The starting design is a 78-residue minibinder that rests its second and third helices against a bacterial protein containing a chitin-binding type-3 domain.

Target: MAKAHVFESWQAGQTYNAGYRLEHEGVVYEVVQEVTAQEHQPPNAEGMLAVYRPLSVDAGTGDEPDGTKESPYTYLHGMDVKNGSYYTFDGKLWLAKADMPACVWDPGTEGLWQWEEVTE

Starting design: SLKEIIYKRIIDHLKKKGISDEEIEEIFEENKIFVESGVEQIVAMGKNPAAKTSLKILLKHADKIANILLKWYEAKKQ

The predicted pose of the binder on its target:
Amino acid sequence: MAKAHVFESWQAGQTYNAGYRLEHEGVVYEVVQEVTAQEHQPPNAEGMLAVYRPLSVDAGTGDEPDGTKESPYTYLHGMDVKNGSYYTFDGKLWLAKADMPACVWDPGTEGLWQWEEVTE
Amino acid sequence: SLKEIIYKRIIDHLKKKGISDEEIEEIFEENKIFVESGVEQIVAMGKNPAAKTSLKILLKHADKIANILLKWYEAKKQ
């Protein structure tokens, strides 16, 4: 089975169109609005949460997680969260209890019933 | 409606930071998908009767959306 394609790394000075996929510091992003990359505004900057959507940790040639309890996703602030999938965050395992697209409500957020910590 | 209350809270937050009505319209248009998704997530928090999330907490979450938009706006102006 073919592995995911290797993504080009983010570079300051480049203009990226909506829909483009790139890598920055081991994370794959999709650009959601056109941007000219600035050195001080990388994809993981707080002001860029509306510009770049994290998709996954870049697995390179390794196997991708499937969101099961045994092979959870890595939660990334701003990613699409799938109801019923498992995520790792802050050294803990979490179950998503709802779809949370472009989620900025990290696991453990007060009043957020949509995350359930998995305790074993 | 809860949705209108959440939008009003975001707008009021930005106004308190000195952002004009015209600039707020631009912020929402440029970040439409993000804003709509964030508001729908907060509304979903409030509509689950088993969770009983208070309005005070929902407004706190609306402020999180507003702060992200504020940081986008500040980055844009550099």

Binder Gln41, Ile42, Met45, His61, Lys64 and Ile65 gather around target Trp105, while binder Phe34 lies against target Ala50 and Val104. All structures and binding effects here are computed, not measured. Every mutation is in the binder.

## Design 1

Gly38, in helix 2, has no steady target contact. What happens with Gly38 to Gln?

Result: Predicted binding is improved, and this becomes the running best. Gln38 hydrogen-bonds to target Trp105 and the backbone of Ala102, probably reaching polar groups that glycine cannot.

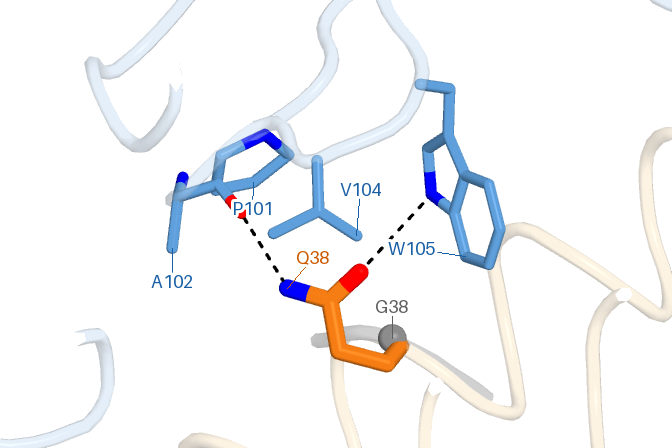
Gly38 to Gln near target Ala102 and Trp105, with the old side chain gray, the new one orange and target residues blue. In every panel, a dashed line is a polar contact in that particular model; a bond that most other predictions lack is treated as absent in the text.

## Design 2

Ser37 grazes target Pro101, while binder Gln41 packs against and hydrogen-bonds to target Pro101 and Trp105. How do Ser37 to Asn and Gln41 to Trp fare?

Result: Predicted affinity is far lower. No reliable pose emerges, so contacts cannot explain why.

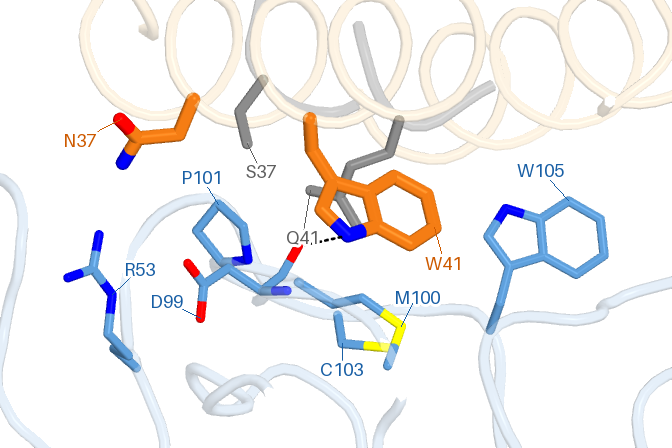
Ser37 to Asn and Gln41 to Trp near target Met100, Pro101 and Trp105.

## Design 3

His61, in helix 3, touches target Trp105 and hydrogen-bonds to the Glu110 backbone. What if His61 to Phe accompanies Gln41 to Trp?

Result: The pair is predicted to destabilize the complex greatly, leaving its pose uncertain. Both side chains give up hydrogen bonds, which may contribute.

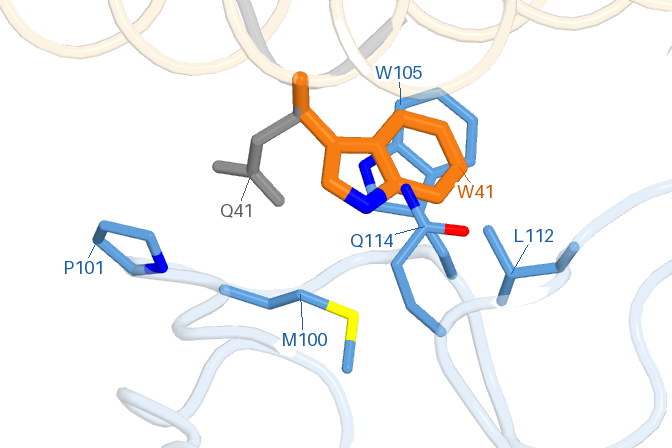
Gln41 to Trp, overlaid on the earlier pose, near target Met100 and Trp105.

## Design 4

Phe34 lies against target Leu49, Ala50 and Ala102, and binder Ile57 against target Glu110. What do Phe34 to Tyr and Ile57 to Arg do?

Result: Predicted binding is sharply reduced. Arginine might seem a match for glutamate, but without a dependable pose neither mutation can be singled out.

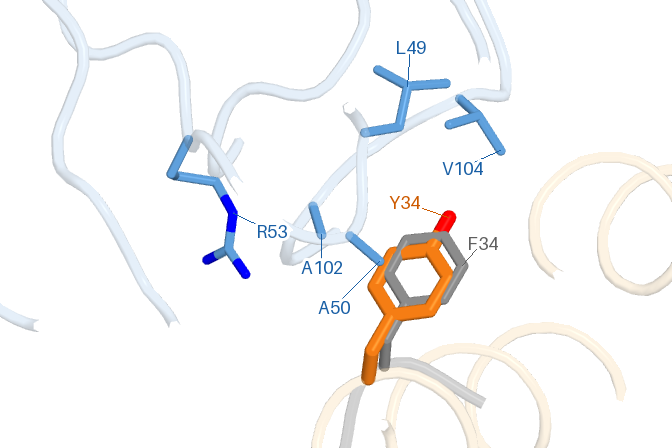
Phe34 to Tyr near target Leu49, Ala50 and Ala102.

## Design 5

The Ala44 backbone hydrogen-bonds to target Trp113, and binder Ala75 touches target Gln41. How does the complex respond to Ala44 to His with Ala75 to Val?

Result: They are predicted to impair binding. His44 packs against target Trp113 without the hydrogen bond, and Val75 adds target Met48. The lost bond may outweigh the new packing.

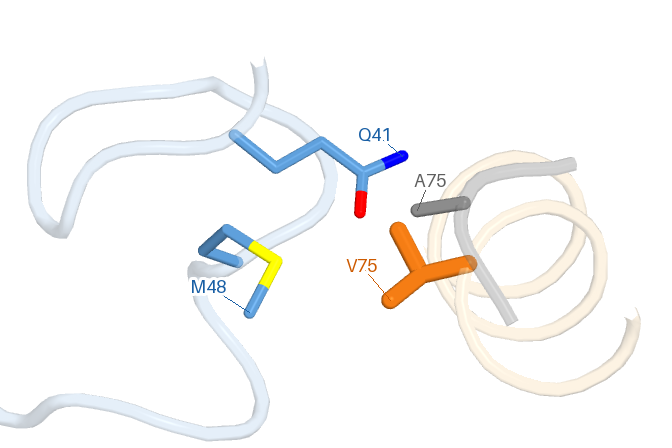
Ala75 to Val near target Gln41 and Met48.

## Design 6

Ser37 brushes target Pro101, and binder Trp72 brushes target Gln33, Gly47 and Val51. What follows from Ser37 to Asn with Trp72 to Glu?

Result: Predicted affinity is lower. Asn37 settles against target Pro101 and Glu72 against Gly47, but binder Asn31, Phe34 and Lys64 each lose a contact. A charge may suit this largely nonpolar patch poorly.

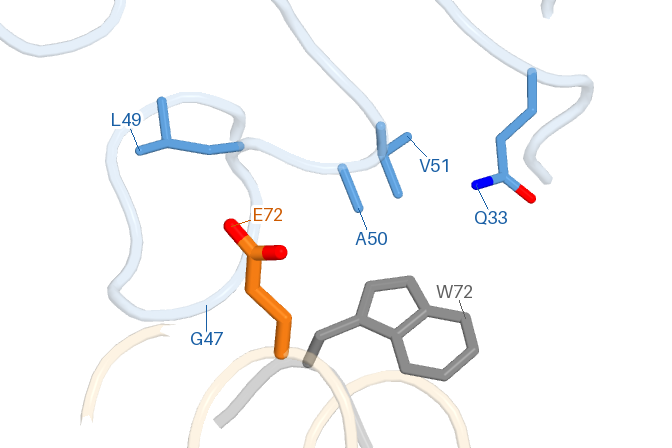
Trp72 to Glu near target Gln33, Gly47 and Val51.

## Design 7

Gln38 hydrogen-bonds to target Ala102 and Trp105, while binder Lys64 touches target Val104 and Trp105. What is the effect of Gln38 to Glu with Lys64 to Asp?

Result: Predicted binding is greatly reduced, and the binder cannot be placed with confidence. Two carboxylates beside hydrophobic side chains are plausibly costly to bury.

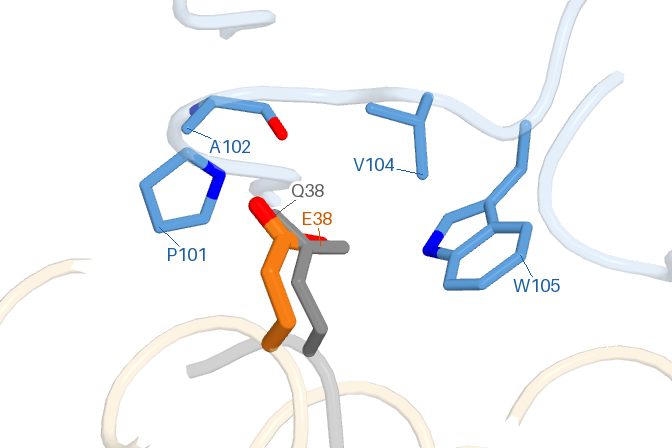
Gln38 to Glu near target Ala102 and Trp105.

## Design 8

Ser37 has only slight contact with target Pro101, and binder Ala75 rests on target Gln41. How does Ser37 to Asn fare with Ala75 to Leu?

Result: The pair is predicted to stabilize the complex and is carried forward. Asn37 packs against target Pro101. Leu75 covers target Gly47 and Met48, and its backbone hydrogen-bonds to target His40 and Gln41. Leucine may fit here better than valine, though neither is tried alone.

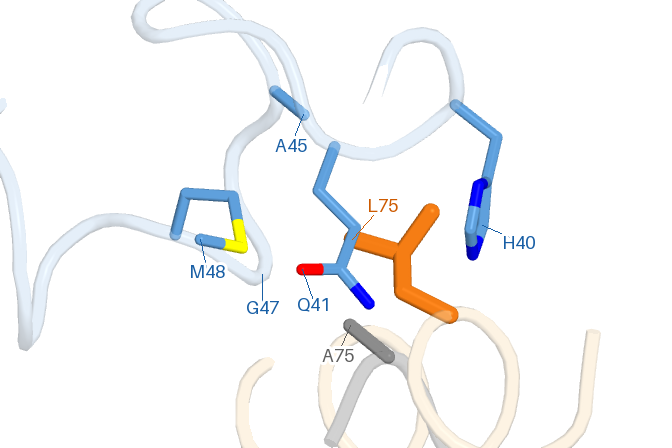
Ala75 to Leu near target His40, Gln41, Gly47 and Met48.

## Design 9

In the running best, binder Gln41 lies against target Met100 and Trp105. What does Gln41 to Trp do by itself?

Result: Predicted affinity is lower. Trp41 keeps both contacts and adds target Gln114, so the contacts do not explain the decline.

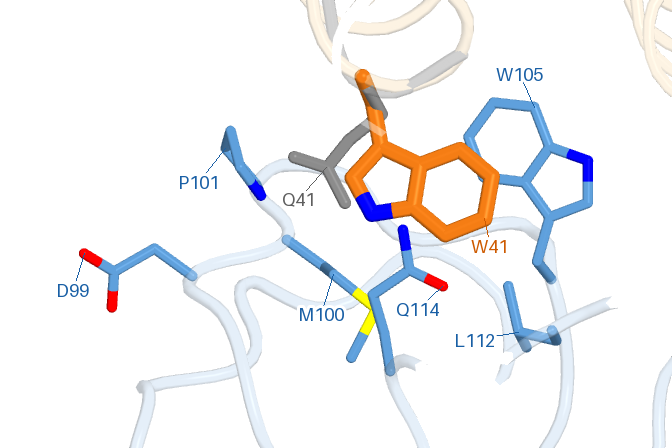
Gln41 to Trp near target Met100, Trp105 and Gln114.

## Design 10

Ile42 sits against target Trp105. Does Ile42 to Phe make a difference?

Result: Predicted binding is essentially unchanged, and Ile42 stays. Phe42 touches the same residue, suggesting that either hydrophobic shape serves.

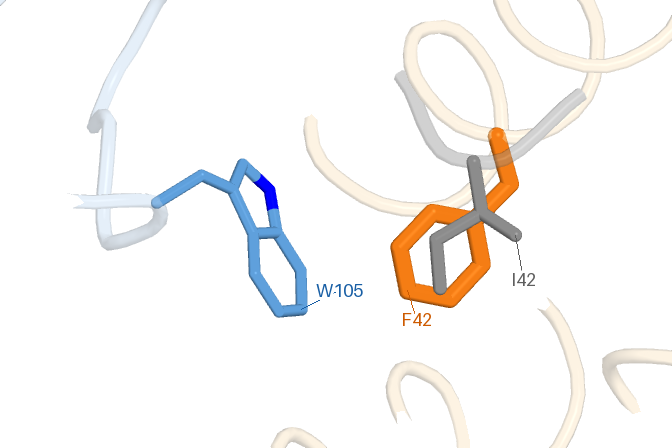
Ile42 to Phe beside target Trp105.

## Design 11

Lys16, in helix 1, has no lasting target contact, while binder Gln41 touches target Met100 and Trp105. What comes of Lys16 to Glu with Gln41 to Trp?

Result: This design is predicted to impair binding. Glu16 also stays clear, and Trp41 spreads onto target Ala98, Asp99 and Pro101. Broader contact again brings no predicted benefit.

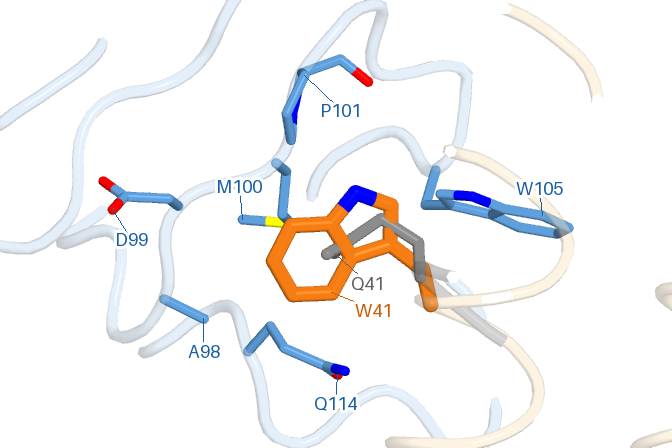
Gln41 to Trp near target Ala98, Asp99, Met100, Pro101 and Trp105.

## Design 12

Binder Gln41 and His61 both touch target Trp105. What happens with Gln41 to Asp and His61 to Arg?

Result: Predicted affinity is much lower, with no trustworthy pose. Charged groups may be unwelcome around this tryptophan, as design 7 also suggests.

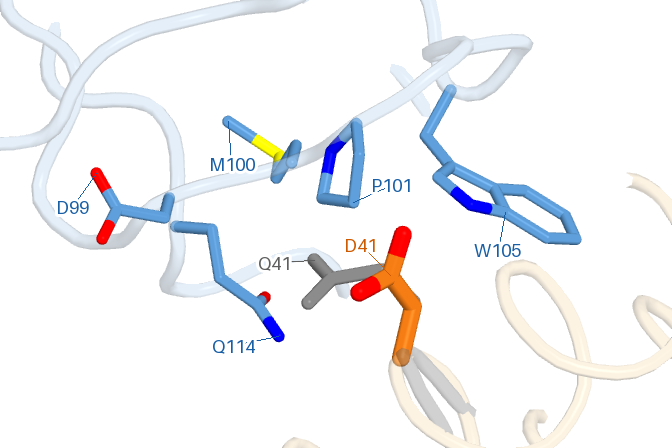
Gln41 to Asp, overlaid on the earlier pose, near target Met100 and Trp105.

## Design 13

The Glu30 backbone hydrogen-bonds to target Gln33, and binder Lys76 skims target Gln41. How do Glu30 to Phe and Lys76 to Gln fare?

Result: Predicted binding is improved, giving a new running best. Phe30 keeps the bond and lays its ring against target Gln33 and Val51, while Gln76 remains peripheral. The added packing is a plausible cause.

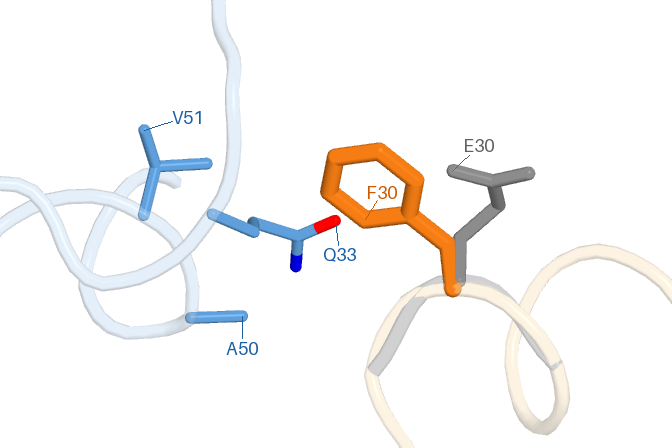
Glu30 to Phe near target Gln33 and Val51.

## Design 14

Asp63 has no steady target contact, and binder Gln76 only grazes target Gln41. What do Asp63 to Asn and Gln76 to Lys change?

Result: Predicted affinity is about the same, and neither mutation is kept. Both positions remain marginal. Since restoring lysine seems to matter little, Phe30 probably accounts for the previous gain.

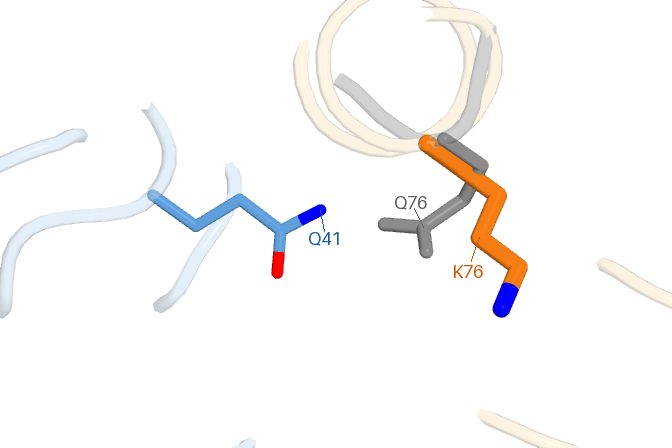
Gln76 to Lys near target Gln41.

## Design 15

Binder Gln41 touches target Met100 and hydrogen-bonds to Pro101 and Trp105, while binder His61 bonds to the target Glu110 backbone. What do Gln41 to Trp and His61 to Phe do in the current running best?

Result: They are predicted to improve binding, and both are kept. Trp41 packs against target Met100, Trp105, Leu112 and Gln114, Phe61 against Trp105, and binder Met45 shifts toward target Trp113 and Gln114. Aromatic packing may repay several lost hydrogen bonds. The same pair had a far lower predicted affinity in design 3, so the intervening mutations appear to matter, though the contacts do not show how.

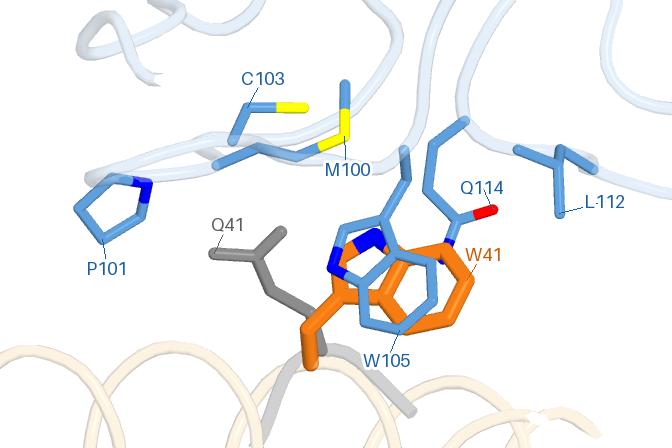
Gln41 to Trp near target Met100, Trp105, Leu112 and Gln114.

## Design 16

Phe34 touches target Leu49, Ala50 and Val104, and binder Phe61 touches target Trp105. How do Phe34 to Trp and Phe61 to Tyr fare?

Result: Predicted binding is strongly reduced. Tyr61 gains a hydrogen bond to the target Glu110 backbone, but Trp34 loses target Val104 and binder Met45 loses target Gln114. Together with design 4, this hints that position 34 has little room beyond phenylalanine.

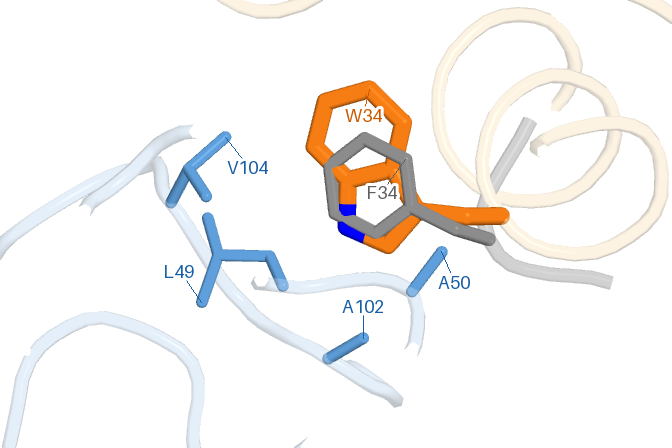
Phe34 to Trp near target Leu49, Ala50 and Val104.

## What the target wants

Design 15 is the best overall, with a confidently modelled interface and far higher predicted affinity than the start.

Final design: SLKEIIYKRIIDHLKKKGISDEEIEEIFEFNKIFVENQVEWIVAMGKNPAAKTSLKILLKFADKIANILLKWYELQKQ

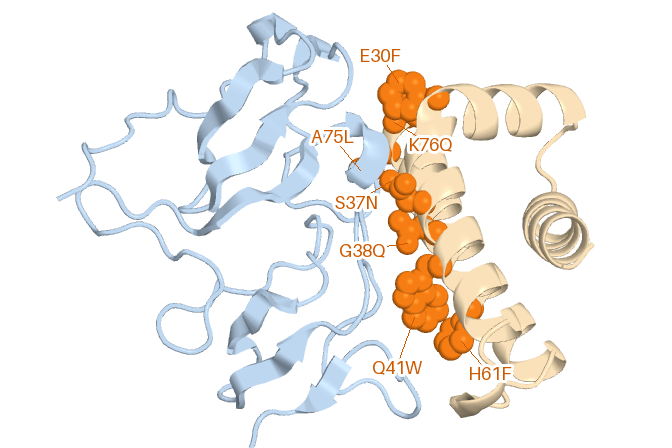
The final complex, with the target pale blue, the binder pale orange and the side chains that differ from the start as orange spheres.

The predictions favor enclosing target Trp105 with hydrophobic binder side chains at 42, 61 and 65, alongside Lys64, with Gln38 supplying hydrogen bonds. Binder Trp41 is favored only together with Phe61, and only in the later background. Elsewhere they favor binder Phe30 against target Val51, Phe34 against target Leu49, Ala50 and Val104, and Leu75 against target Gly47 and Met48, accompanied by Asn37 at target Pro101.

They disfavor new charges around target Trp105, glutamate at binder position 72 and larger rings at 34, although each warning comes from paired mutations. Extra contact alone does not ensure higher predicted affinity, and a mutation is best judged in the design that will carry it.